Side-chain replacements in a minibinder for a putative gamma-glutamylcyclotransferase

The target was a putative gamma-glutamylcyclotransferase from Rhodospirillales. Its site consisted mainly of strands and loops, with methionines and prolines offering nonpolar surface and several arginines offering positive charge.

Target sequence: MPATDRGVLLFLYGSLLDPKVLARQSGEHGLARRLRPASLAGYARCPLRGTRYPTLVPHPGAMTEGALLRAGPAAFRRLAAYEGAEYRLTPVRPMTPRGPVRARAWIAPRWRAG

Starting binder, 72 residues: SEDEEEKAKEKKYKKAAKKYYAKLDKKNPGAFKSADDFWELMKKHVKKTWKRLLKAGGGDYDYDDDEVEDDN

The predicted pose of the binder on its target:
Amino acid sequence: MPATDRGVLLFLYGSLLDPKVLARQSGEHGLARRLRPASLAGYARCPLRGTRYPTLVPHPGAMTEGALLRAGPAAFRRLAAYEGAEYRLTPVRPMTPRGPVRARAWIAPRWRAG
Amino acid sequence: SEDEEEKAKEKKYKKAAKKYYAKLDKKNPGAFKSADDFWELMKKHVKKTWKRLLKAGGGDYDYDDDEVEDDN
Repeated sequence: MPATDRGVLLFLYGSLLDPKVLARQSGEHGLARRLRPASLAGYARCPLRGTRYPTLVPHPGAMTEGALLRAGPAAFRRLAAYEGAEYRLTPVRPMTPRGPVRARAWIAPRWRAG
Repeated sequence: SEDEEEKAKEKKYKKAAKKYYAKLDKKNPGAFKSADDFWELMKKHVKKTWKRLLKAGGGDYDYDDDEVEDDN
């Protein structure tokens, strides 16, 4: 079974953790109930320059809290549009109670972090 | 009981966290002080996120559908 049939596993660490924002931007009511806590070691949260939105920068001793969401194709497409061109979908390995998982997070290019 | 089930889940998480620490420490020695320190940070961060999500209407979380990376 190809993993792509299950949707994209996302690590969310910013505005999409707000249930109202997630519902609005994904087009799918109730998605926030499927958020699962996770932590991402090796990345620090910092501001995206010129905005109030966060990004992540590699930082070996840092840890950023967030949550996992398995997004189906329609929800993923809408969320990707919301994140826009400022963020790139980047492979990450968040830690869960069952161990690390392969996920993706929207992270801005390093030179944009302030 | 619920206490026994939660302690069993925490024990598994602790084992997984310390294994992951060993990987991180090999790649960036000294980035975290020790396996025990890494576990305490991980435990604190997970509990903080769970409290926030519960306030937002979340519930018990099922990670069974998430593919855990093998240690092999």

In the starting design, the binder's first helix lay against the target loop from Arg93 to Pro100. Its second helix ran across target Met63 and Pro37, and an acidic tail reached toward the arginines. All structures and outcomes described here were computed, and none was measured. At each step, a script made one or more replacements in the best design so far.

The first step, Leu41Phe, was predicted to be deleterious. Leu41, in the binder's second helix, had rested against target Met63. The phenylalanine variant could not be placed reliably on the target, so a poor fit of the larger, more rigid ring was only a possible explanation. Leucine was retained.

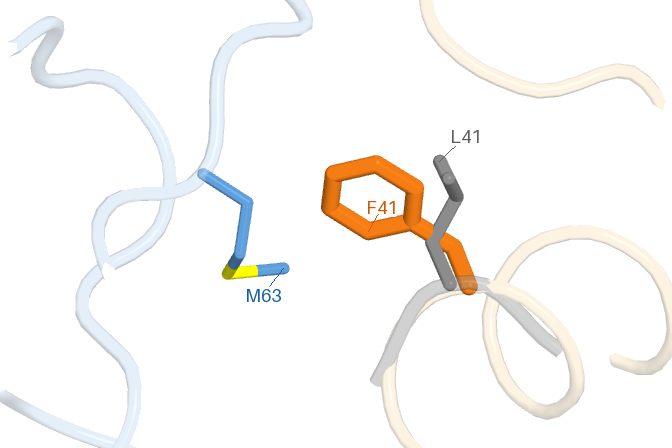
Binder Leu41Phe beside target Met63, with the old side chain in gray, the new one in orange and the target in blue. In every panel, a dashed line is a polar contact in that particular model; a bond that most other predictions lack is treated as absent in the text.

With Tyr20Ser, in the first helix, the binder was predicted to bind more weakly. The tyrosine had lain against target Met95 and Pro100 and formed a hydrogen bond to the backbone of target Arg93. No dependable model of the new complex emerged, but serine was probably too short to cover that surface. The replacement was dropped.

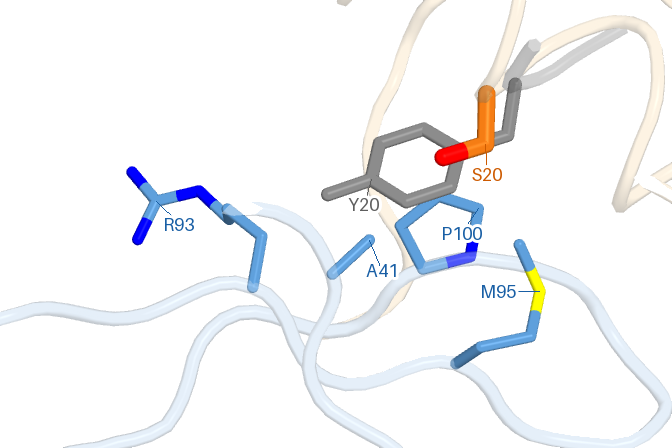
Binder Tyr20Ser with target Ala41, Arg93, Met95 and Pro100.

Tyr13Phe and Phe38Leu were made together, and the pair was predicted to be deleterious. Binder Tyr13, in the first helix, had contacted target Met95, Thr96 and Pro97, while binder Phe38, in the second, had contacted target Ala41 and Met63. The variant's position on the target was uncertain, and the loss of a hydroxyl could not be separated from the loss of a ring. Neither replacement was kept.

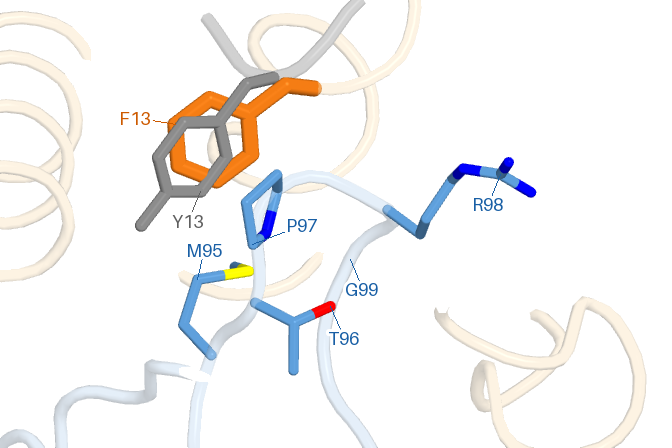
Binder Tyr13Phe with the target stretch from Met95 to Gly99.

Leu53Met, in the second helix, was predicted to be neutral. Leucine had touched target Leu35 and Pro37, whereas methionine touched only Pro37. The salt bridge from binder Lys48 to target Glu65 also disappeared, as did the hydrogen bond from the backbone of binder Gly57 to target Arg33. The contacts did not explain why these losses cost so little, and leucine stayed.

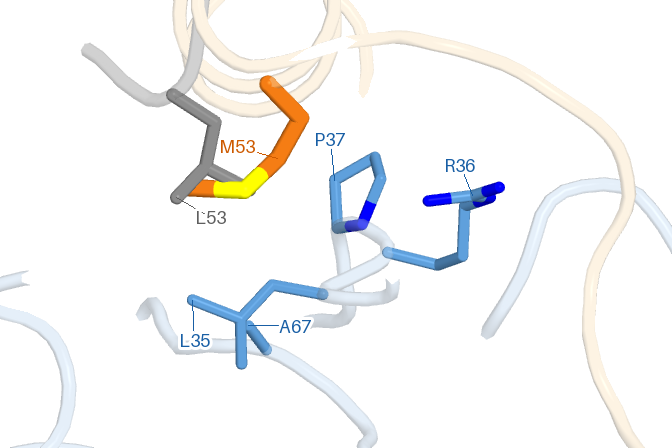
Binder Leu53Met with target Leu35, Arg36, Pro37 and Ala67.

Tyr20Trp left predicted binding about the same. Tryptophan gave up the hydrogen bond to the backbone of target Arg93, but lay against that residue as well as Met95 and Pro100. Taken with the serine result, this suggested that a broad aromatic face mattered more here than the hydrogen bond. Tyrosine remained in the design.

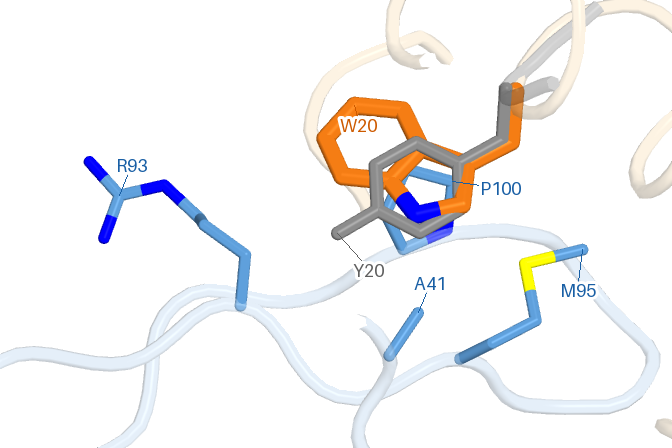
Binder Tyr20Trp with target Ala41, Arg93, Met95 and Pro100.

The prediction for Leu53Ala was also neutral. Alanine kept the contact with target Pro37 and lost that with Leu35, while the backbone of binder Gly59 and Asp60 gained hydrogen bonds to target Arg36. This adjustment of the neighbouring loop may have offset the smaller side chain. Position 53 thus appeared tolerant, although the replacement was not adopted.

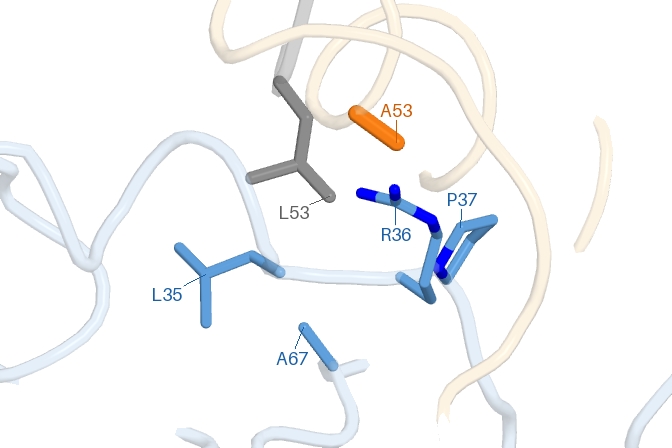
Binder Leu53Ala with target Leu35, Arg36, Pro37 and Ala67.

Trp50Ala, in the second helix, was predicted to be strongly beneficial and gave a new best design so far. Tryptophan had pressed against target Pro37, which alanine only grazed. Elsewhere, binder Phe38 gained contact with target Met95 and binder Met42 with target Pro97, while binder Tyr13 exchanged target Met95 and Thr96 for Arg98. The bulky indole may have kept the helices from settling onto the site. A side chain can touch the target and still hinder the fit of its neighbours.

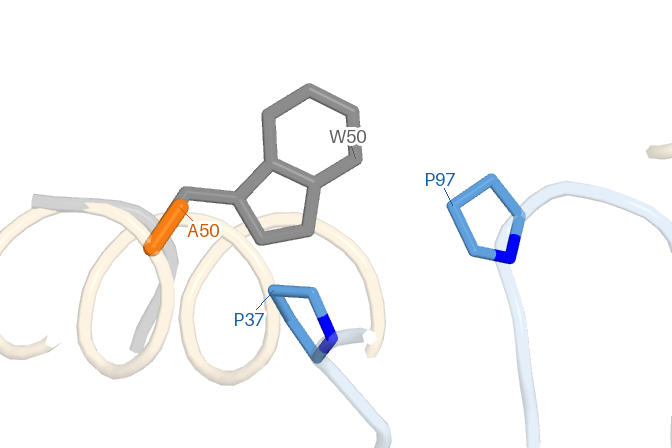
Binder Trp50Ala with target Pro37 and Pro97.

On the design now carrying Ala50, the tail replacement Asp66Glu was predicted to be neutral. In this background the aspartate only brushed target Arg6, and glutamate, longer by a methylene group, formed a salt bridge with it. An ion pair on a flexible loop may return little more than it costs in lost hydration and mobility. Aspartate was retained.

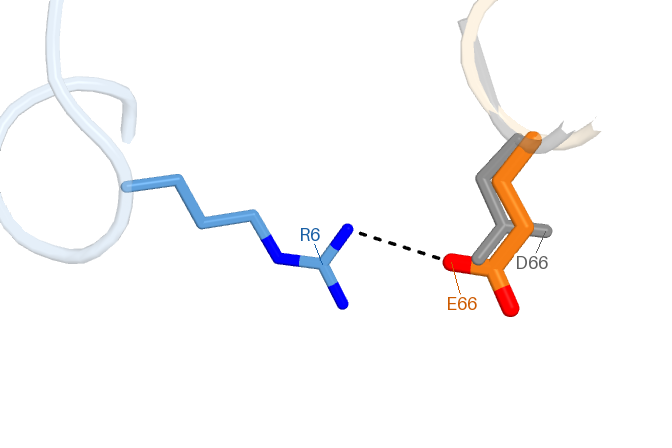
Binder Asp66Glu with target Arg6.

The next step combined Thr49Trp with Asp65Tyr, and the variant was predicted to bind much more weakly. Binder Thr49, in the second helix, had fitted against target Pro37 and Gly66 and hydrogen-bonded to the Gly66 backbone. Binder Asp65, in the tail, had formed a salt bridge with target Arg98. The new complex could not be modelled with confidence. Crowding by the indole, loss of the charge or both could have been responsible, and the pair was discarded.

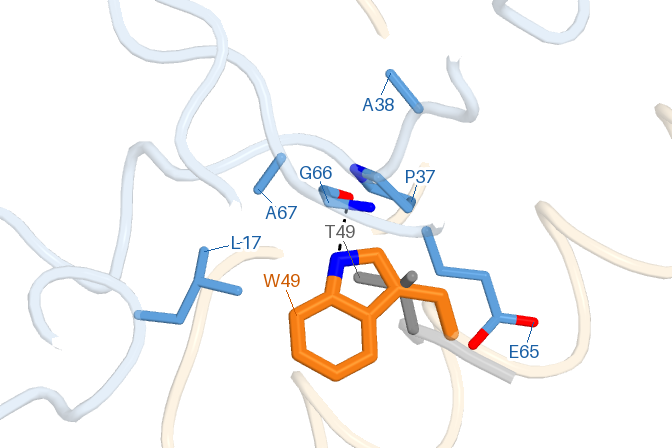
Binder Thr49Trp with target Leu17, Pro37, Glu65 and Gly66.

Tyr13Leu was predicted to be strongly deleterious. Tyrosine had spanned target Pro97 and Arg98, but leucine reached only Pro97. Other contacts with the same target loop also lapsed: binder Tyr20 left Pro100, binder Phe38 left Met95 and binder Met42 left Pro97. The tyrosine, which was kept, seemed to help seat both helices against this loop.

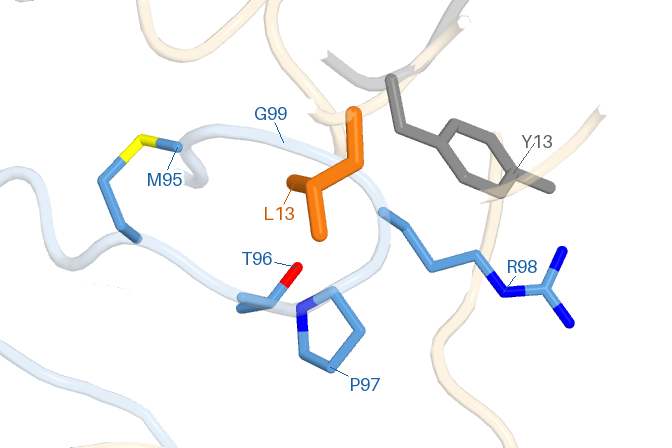
Binder Tyr13Leu with the target stretch from Met95 to Gly99.

Shortening a tail side chain by Glu67Asp made little difference to predicted binding. Both acids touched target Leu9 and formed a salt bridge with target Arg70, but aspartate paired with target Arg6 in place of Arg36. With several arginines nearby, either length could apparently find partners. Glutamate stayed.

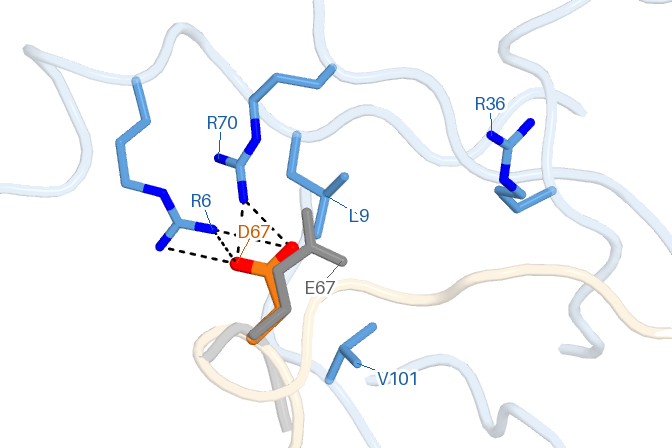
Binder Glu67Asp with target Arg6, Leu9, Arg36 and Arg70.

The Thr49Tyr variant was predicted to bind far more weakly and was set aside. Tyrosine touched target Leu17, Glu65 and Ala67 in addition to Pro37 and Gly66. However, the threonine's hydrogen bond to the Gly66 backbone was lost, along with that from binder His45 to the backbone of target Met63. A rigid ring so near the target strand may have displaced the helix, despite the wider contact.

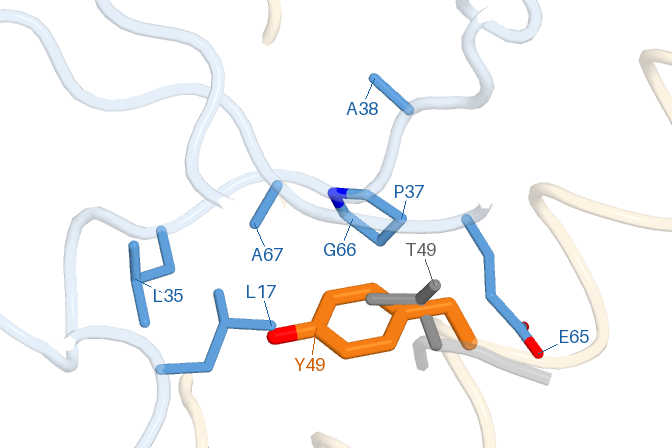
Binder Thr49Tyr with target Leu17, Pro37, Glu65, Gly66 and Ala67.

At the same position, Thr49Met was predicted to be beneficial, and it joined Ala50 in the best design so far. Methionine kept the contacts with target Pro37 and Gly66 and extended to target Leu17 and Glu65. Binder Arg52 also met target Leu17, and binder Asp62 gained a salt bridge with target Arg98. Since methionine also lacked the hydrogen bond to Gly66, that loss alone could hardly account for the tyrosine result. More likely, a flexible, unbranched chain could follow a surface that a ring fitted poorly.

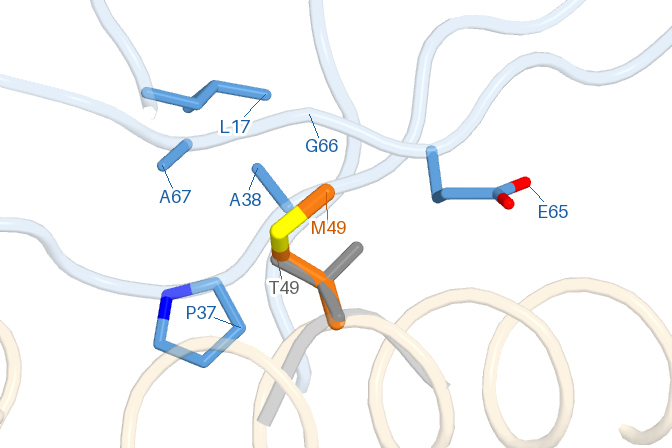
Binder Thr49Met with target Leu17, Pro37, Glu65 and Gly66.

Ala56Ile, at the end of the second helix, was predicted to be neutral. Isoleucine touched target Pro19, just as alanine had, and binder Leu53 gained contact with target Arg36. The larger side chain found no new partner of its own, perhaps because it lay at the edge of the interface. Alanine was retained.

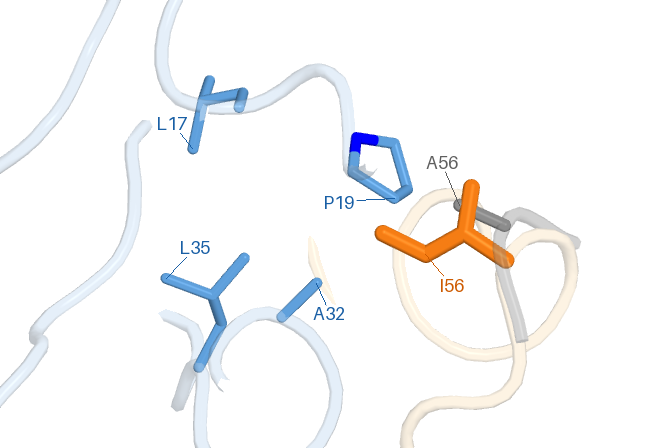
Binder Ala56Ile with target Leu17, Pro19, Ala32 and Leu35.

With Ala16Arg and Asp65Glu together, the binder was predicted to bind more tightly, and both were carried forward. Binder Ala16, in the first helix, had scarcely reached target Arg98 and Gly99. Arginine lay against Gly99 and hydrogen-bonded to the backbone of Arg98, showing how a long donor can use the main chain even of a like-charged residue. At binder position 65, glutamate preserved the salt bridge with target Arg98. The new contacts belonged to the arginine, but neither replacement was tested alone, so the benefit could be assigned only to the pair.

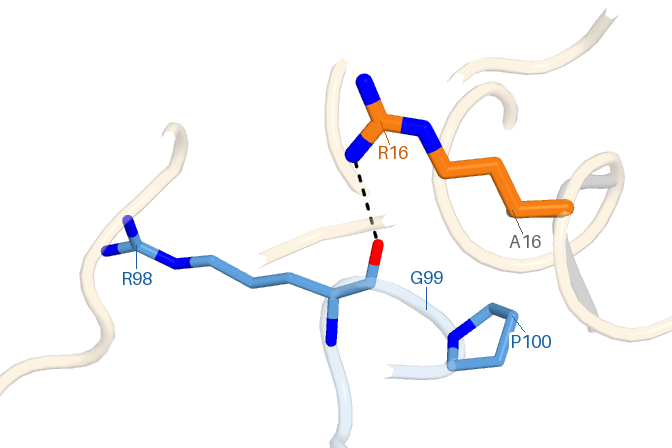
Binder Ala16Arg with target Arg98, Gly99 and Pro100.

Tyr13Met was predicted to be deleterious and was not kept. Like leucine before it, methionine held on to target Pro97 but lost Arg98. Binder Met42 also came away from target Met63, Thr96 and Pro97. Nonpolar character alone seemed insufficient at position 13, where the reach and flat face of tyrosine probably supported the surrounding interface.

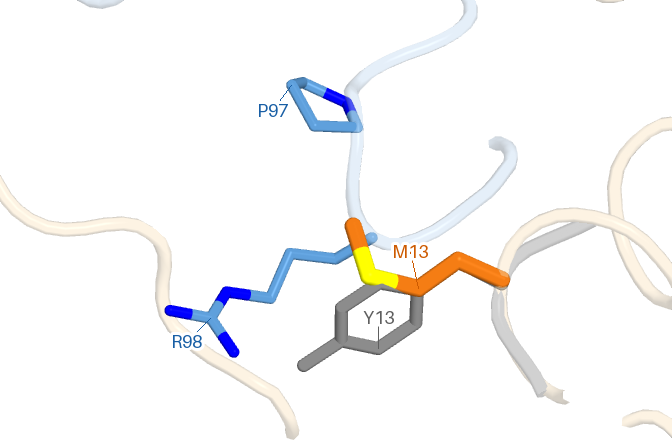
Binder Tyr13Met with target Pro97 and Arg98.

For His45Lys, in the second helix, the predicted effect was neutral. Histidine had touched target Met63 and Glu65 and hydrogen-bonded to the latter. Lysine touched both and target Ser39 as well, forming a salt bridge with that glutamate and a hydrogen bond to the Met63 backbone. The cost of ordering and partly dehydrating a long charged chain may have cancelled these gains, and histidine remained.

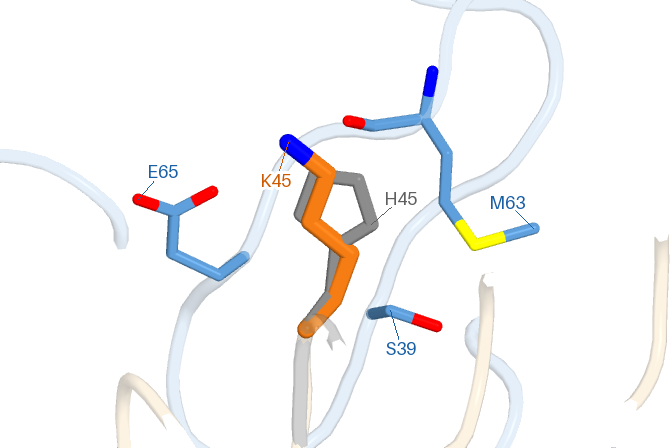
Binder His45Lys with target Ser39, Met63 and Glu65.

The best design of the series carried Ala16Arg, Thr49Met, Trp50Ala and Asp65Glu. It was predicted to bind much more tightly than the starting design, and its interface was modelled with confidence.

Final binder sequence: SEDEEEKAKEKKYKKRAKKYYAKLDKKNPGAFKSADDFWELMKKHVKKMAKRLLKAGGGDYDYDEDEVEDDN

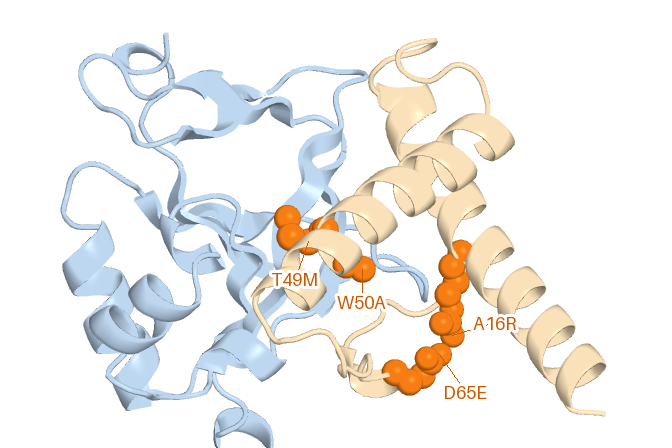
The whole final complex, with the target in pale blue, the binder in pale orange and the side chains that differ from the start as orange spheres.

Overall, the predictions favored a binder that laid aromatic side chains from its first helix against the target loop from Arg93 to Pro100. Tyrosine was preferred to leucine or methionine at binder position 13, and position 20 accepted tyrosine or tryptophan but fared worse with serine. Arginine at position 16, reaching the backbone of that loop, was favored in company with glutamate at position 65. In the tail, binder Tyr63 lay between target Pro37 and the same loop but was never varied, while acidic residues met the target's arginines, with either acid serving at positions 66 and 67.

Along the second helix, the predictions favored nonpolar side chains of suitable size and shape. Binder Phe38, Leu41 and Met42 covered target Met63, although only Leu41 was tested by itself. Near target Pro37, the preferred arrangement was a flexible methionine at binder position 49 beside a small alanine at 50, whereas positions 45, 53 and 56 tolerated the alternatives tried. The choices to avoid in this helix were phenylalanine at 41, tryptophan at 50, and tyrosine or possibly tryptophan at 49, all large rings that may have kept it from lying well against the target.